# Mutations at a nanobody interface with Mll8095

The binder covers a surface of Mll8095, a Hyphomicrobiales protein, made of strands and their neighbouring loops, where aliphatic and aromatic side chains lie among charged ones. The binder is a 125-residue nanobody. All structures and binding effects here are computed predictions, with no experimental measurement behind them.

Target sequence: MEIGTMQGTIAFLCAVSLGSAAQADALSDSRGTWMRDDGNAKVSIAPCGQQLCATNLWIGDTSKGEQVGDMLIMTLRPASQGMLAGKAYDPKRNRTYSMTLTVKKGGLTTRGCIGAGLICKSVRWTPAK

Starting nanobody: QVQLVESGGGSVQAGGSLRLSCVASGDTLDDYILGWFRQAPGKEREGVAALDVDDGKTYYADSVKGRFTVSLDNAKNTVYLQMNSLKPEDTALYYCAALKPVGGWPPAAGDFEYWGQGTQVTVSA

Numbering is sequential along each chain and follows no antibody scheme. At the start, CDR3 supplies most of the interface: binder W105 rests against target V43, A54, L72 and W125, and binder P106 against target T110, R111 and G112. In CDR2, D52 and D54 form salt bridges with target K121 and K64, respectively. Each step mutates the parent sequence, meaning the best design so far.

## Step 1: W105K, D111Q

Introducing W105K and D111Q is predicted to lower binding. Within CDR3, W105 has a hydrophobic seat around target L72 and W125, whereas D111 only grazes target R95. The variant cannot be placed reliably, so its contacts are unknown. Putting a charge into that seat is the likelier cause, and the parent sequence stays.

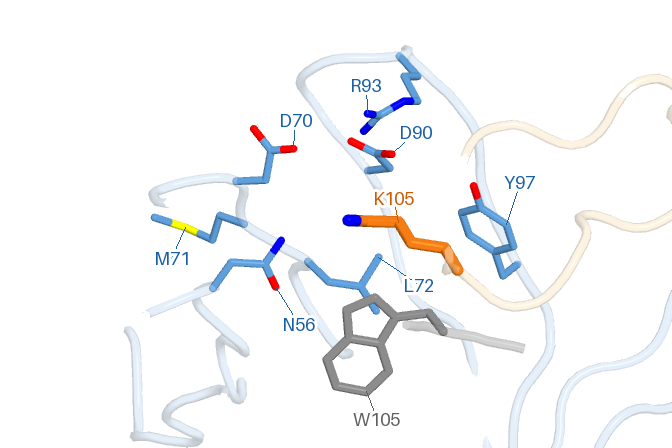
W105K near target N56, D70 and L72, with the old side chain gray, the new one orange and target residues blue. Throughout, dashed lines are the polar contacts of just the one model drawn; the text counts only contacts that most of the models share.

## Step 2: P107K, A109G

With P107K and A109G, the nanobody is expected to bind about as well as before. CDR3 position 107 trades contact with target K121 for a salt bridge to D38. Position 109 loses its backbone hydrogen bond to target C113. Binder W105 gains target I45, while binder A108 loses target Y97. These changes may offset each other, and neither mutation is kept.

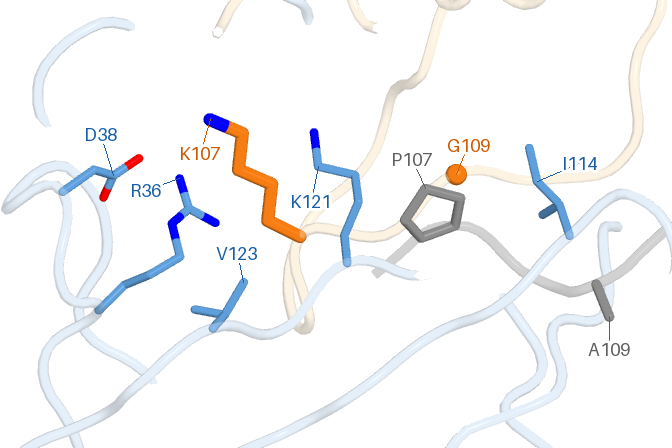
P107K and A109G near target D38, I114 and K121, with the old binder overlaid on the new pose.

## Step 3: Y59W, G103E, W105F

The computed call for Y59W, G103E and W105F is essentially no change. In CDR2, W59 keeps target I119 and adds L118. In CDR3, E103 lies against target K64 and E66, and F105 meets target A54, L72, T110 and W125, suggesting that a smaller aromatic ring can serve here. The contact of binder D31 with target K64 disappears, as does the salt bridge of binder D52. The mutations are dropped.

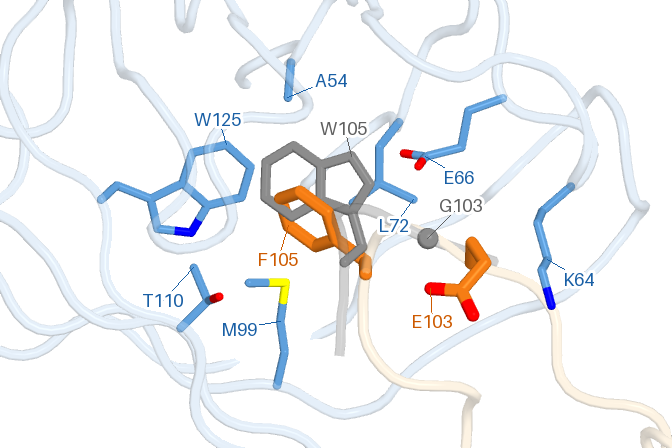
W105F and G103E with target A54, K64, E66, L72 and W125.

## Step 4: I33R, G110A

Swapping in I33R and G110A leaves a much weaker predicted binder, and both are discarded. In the parent sequence, CDR1 I33 lightly contacts target I114 and I119, and CDR3 G110 brushes target I114. No dependable pose emerges for the variant. Arginine may be too long and polar beside those isoleucines, although its effect is not isolated.

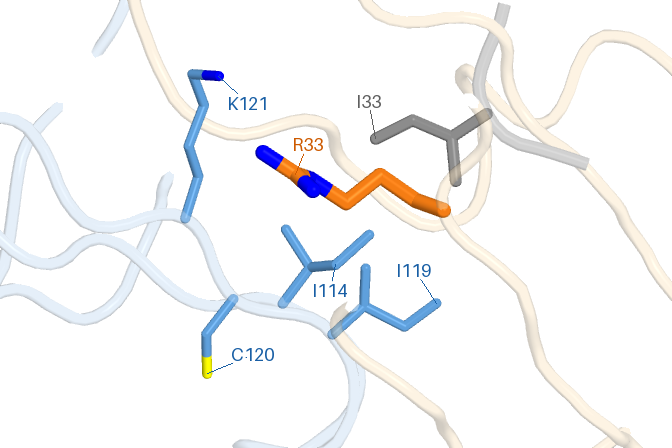
I33R beside target I114, I119, C120 and K121.

## Step 5: D52N, V102P, P107F

Against the parent sequence, the D52N, V102P and P107F variant is predicted to bind more weakly. D52N removes the CDR2 charge that pairs with target K121. In CDR3, V102 originally contacts target R93 and P107 contacts target K121, so adding one proline and removing another could reshape a contacting loop. The new pose is too uncertain to test either explanation, and the variant is set aside.

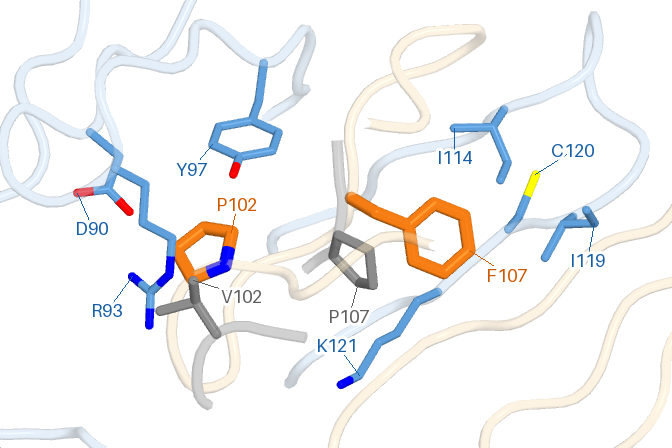
P107F and V102P near target R93, Y97, I119 and K121.

## Step 6: D52E, G103L, G110Y

Introducing D52E, G103L and G110Y leaves modelled binding roughly intact. E52 preserves the CDR2 salt bridge to target K121. Where the CDR3 glycines make little contact, L103 reaches target K64 and E66, and Y110 reaches target Y97. Larger side chains apparently fit, but the contacts do not explain why no gain follows. The parent sequence is unchanged.

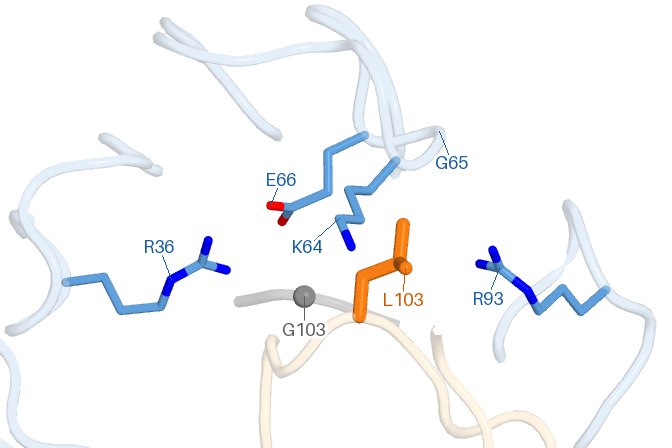
G103L near target K64, G65 and E66.

## Step 7: Y59F, A108G

Y59F and A108G make little difference to predicted binding. CDR2 F59 still leans on target I119, suggesting that the tyrosine hydroxyl is dispensable. CDR3 position 108 gives up target Y97 and only skims I114. Binder V102 gains target G65, while binder D31 loses target K64. Neither mutation carries forward.

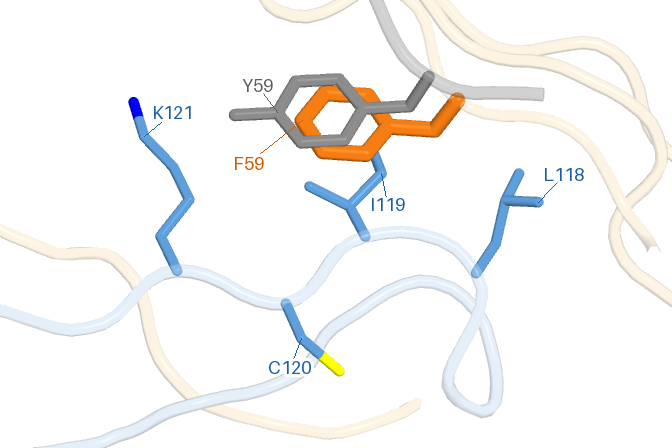
Y59F beside target L118 and I119.

## Step 8: A109L, D111N

The predicted call for A109L and D111N is no appreciable change. In CDR3, L109 lies against target G112, C113 and I114, which may compensate for its lost backbone hydrogen bond to C113. N111, like the aspartate, hardly reaches target R95, and binder D31 loses target K64. The parent sequence stands.

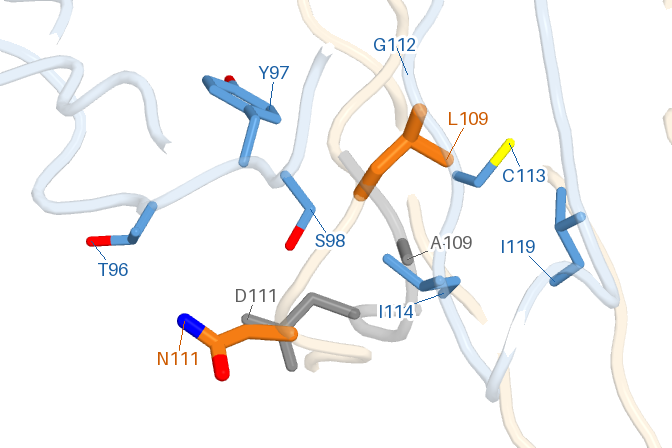
A109L and D111N with target Y97, G112, C113 and I114.

## Step 9: D31G, F112Y

Swapping in D31G and F112Y is expected to give a weaker binder. D31G removes a CDR1 side chain that contacts target K64. F112Y adds a hydroxyl to a CDR3 ring resting on target I114 and I119. The variant has no trustworthy pose, but earlier steps lose the K64 contact without a net cost, which points tentatively to the hydroxyl. Both mutations are rejected.

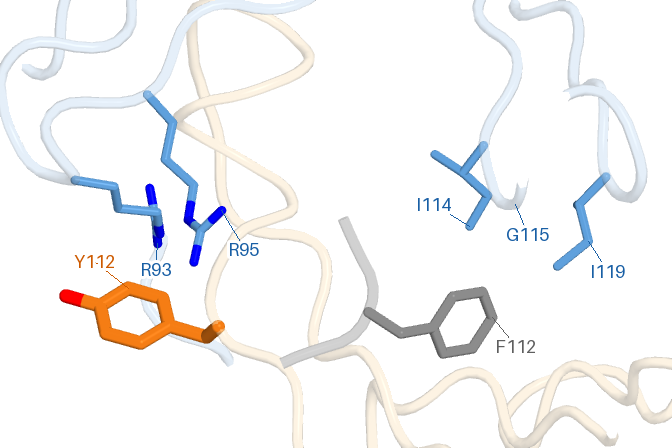
F112Y near target I114, G115 and I119, with the variant overlaid on the earlier design's pose.

## Step 10: D31I, Y59L, F112Y

Relative to the parent sequence, the D31I, Y59L and F112Y variant is predicted to bind far more weakly. Its placement is unresolved. F112Y again brings a polar group to a position beside target I114 and I119. Losing the CDR2 ring against I119 may add to the cost, as may a nonpolar CDR1 residue beside target K64. None is retained.

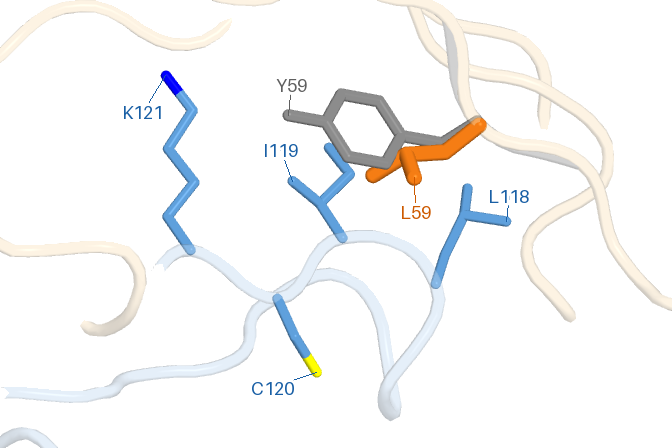
Y59L near target L118 and I119, with the variant superimposed on the earlier design's pose.

## Step 11: G104R, A108W

Introducing G104R and A108W is predicted to raise binding, and the pose shifts. CDR3 position 104 exchanges a backbone hydrogen bond to target E66 for contact with R36 and salt bridges to D37 and D38. Where A108 simply rests on target Y97, W108 makes a backbone hydrogen bond to it and covers target I114, I119 and K121.

Binder D111 gains target I114 and a hydrogen bond to the G115 backbone. Binder V102 gains target G65, and binder D31 loses its packing against target K64. Charge pairing and greater hydrophobic burial could both contribute. The pair enters the parent sequence.

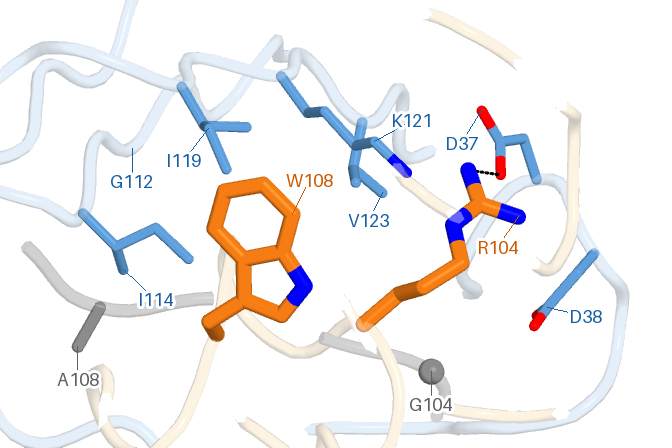
A108W and G104R with target D37, D38, I114 and I119, the old binder overlaid on the new pose.

## Step 12: A109G, G110V

A109G and G110V make the nanobody bind better in the prediction. CDR3 position 109 has only slight contacts before and after. V110 turns the glycine's marginal contacts into backbone hydrogen bonds to target R95 and Y97, and it nestles against R95 and I114. Valine may fill space there while the new glycine lets the loop adjust.

Binder I33 gains target I119, binder P107 gains target M99, and binder D111 forms a salt bridge with target R93. Binder A50 loses target L118, binder V102 loses target G65, and binder R104 loses its bridge to target D38. Both mutations carry forward.

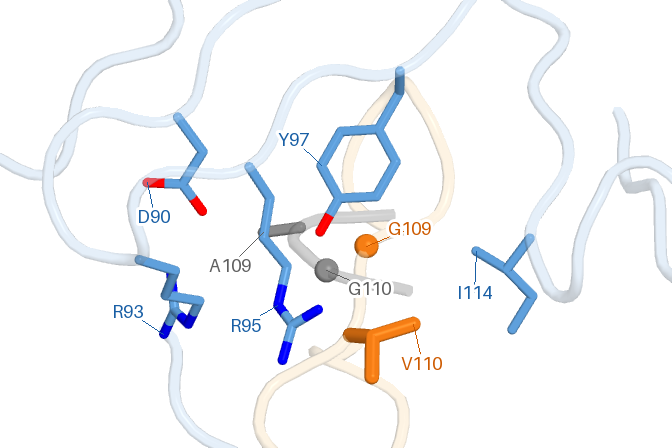
G110V and A109G near target R95, Y97 and I114.

## Step 13: D31W, K100R, R104G

The computed call for D31W, K100R and R104G is a gain. In CDR1, W31 lies against target K64, replacing the salt bridge that D31 makes in the current parent sequence. In CDR3, K100 has no stable contact and R100 only grazes target S63. Restoring G104 gives up close contact with target R36 and D38 and the salt bridge to D37. Binder P106 shifts its packing from target T110 to G112.

The arginine at 104 therefore appears dispensable, though the contacts do not clearly explain the gain. All three mutations join the parent sequence.

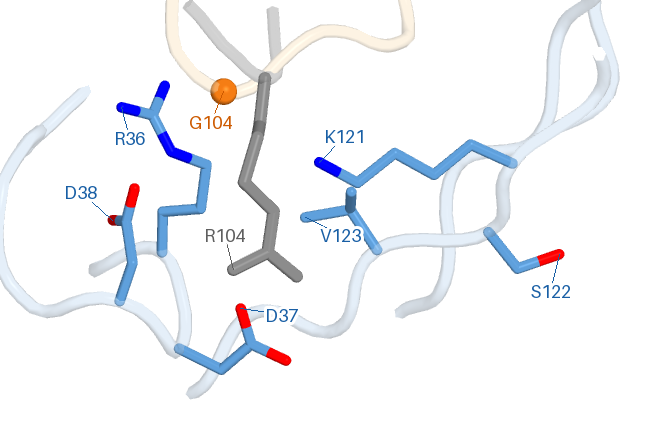
R104G beside target R36, D37 and D38.

## Step 14: Y59Q, P106R

Swapping in Y59Q and P106R leaves a far weaker predicted binder, with no reliable pose. In the parent sequence, CDR2 Y59 covers target L118 and I119. CDR3 P106 makes a backbone hydrogen bond to target T110 and fits against R111, G112, K121 and V123. Glutamine sacrifices an aromatic surface, and arginine may bring unwelcome bulk and charge near basic target residues. Neither is kept.

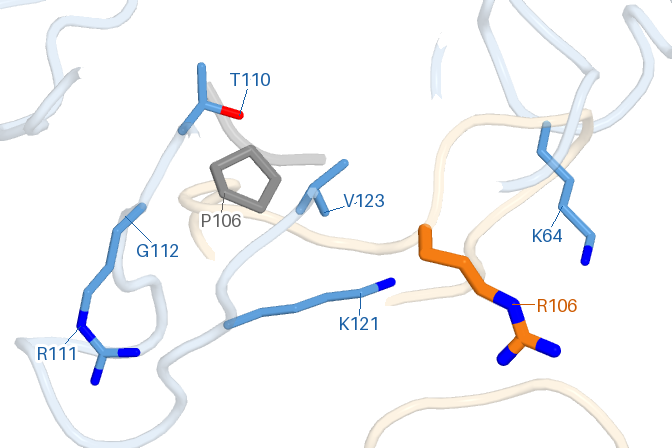
P106R near target T110, R111 and K121, with the variant overlaid on the earlier design's pose.

## Step 15: P106Y, V110F, E113T

Compared with the parent sequence, the P106Y, V110F and E113T variant is expected to bind much more weakly. Its contacts cannot be assigned. Within CDR3, tyrosine may crowd the proline's site, phenylalanine may disturb the valine's fit against target I114, and E113T removes a salt bridge to target R95. Step 6 tolerates a ring at 110, although before the pose shift, so bulk there is an uncertain explanation. The mutations are discarded.

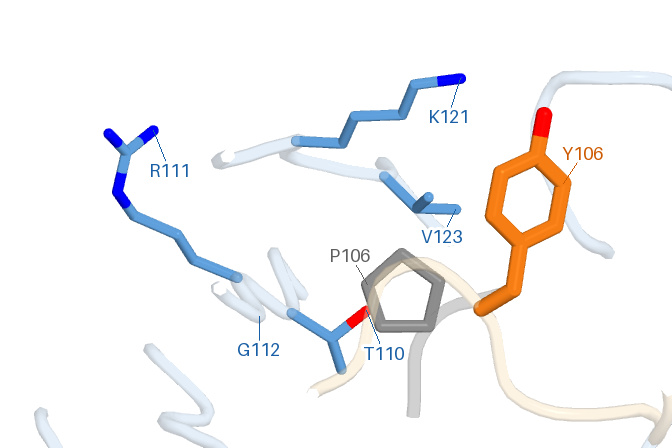
P106Y with target T110, R111, G112, K121 and V123.

## Final design: D31W, K100R, A108W, A109G, G110V

The best design comes from step 13. It is predicted to bind far better than the starting nanobody, with a confidently modelled interface.

Final sequence: QVQLVESGGGSVQAGGSLRLSCVASGDTLDWYILGWFRQAPGKEREGVAALDVDDGKTYYADSVKGRFTVSLDNAKNTVYLQMNSLKPEDTALYYCAALRPVGGWPPWGVDFEYWGQGTQVTVSA

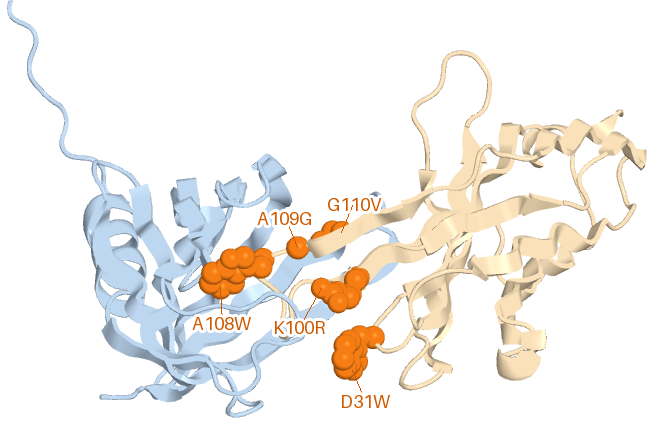
The whole final complex, with the target pale blue, the binder pale orange and side chains that differ from the start as orange spheres.

## What the predictions favor

The predictions favor a hydrophobic CDR3 centre built from tryptophan and proline. In the final model, binder W105 covers target I114, I119 and K121, while binder W108 meets target N56 and L72. The tryptophans have thus roughly exchanged their earlier sites, so their exact placement deserves caution. Between them, P106 hydrogen-bonds through its backbone to target T110, and P107 contacts target L72, M99 and T110.

Around this centre, the favored binder has glycine at 109 with valine at 110, the valine against target I114. Acidic residues at 111 and 113 pair with target R93 and R95. Nonpolar I33 and an aromatic residue at 59 suit target I119, and binder W31 lies along target K64.

The predictions disfavor variants with a positive charge at binder 33 or 105, a large replacement for P106, a nonaromatic residue at 59, tyrosine at 112, or D52N, V102P and P107F together. Every step combines mutations, so each single-position preference remains an inference.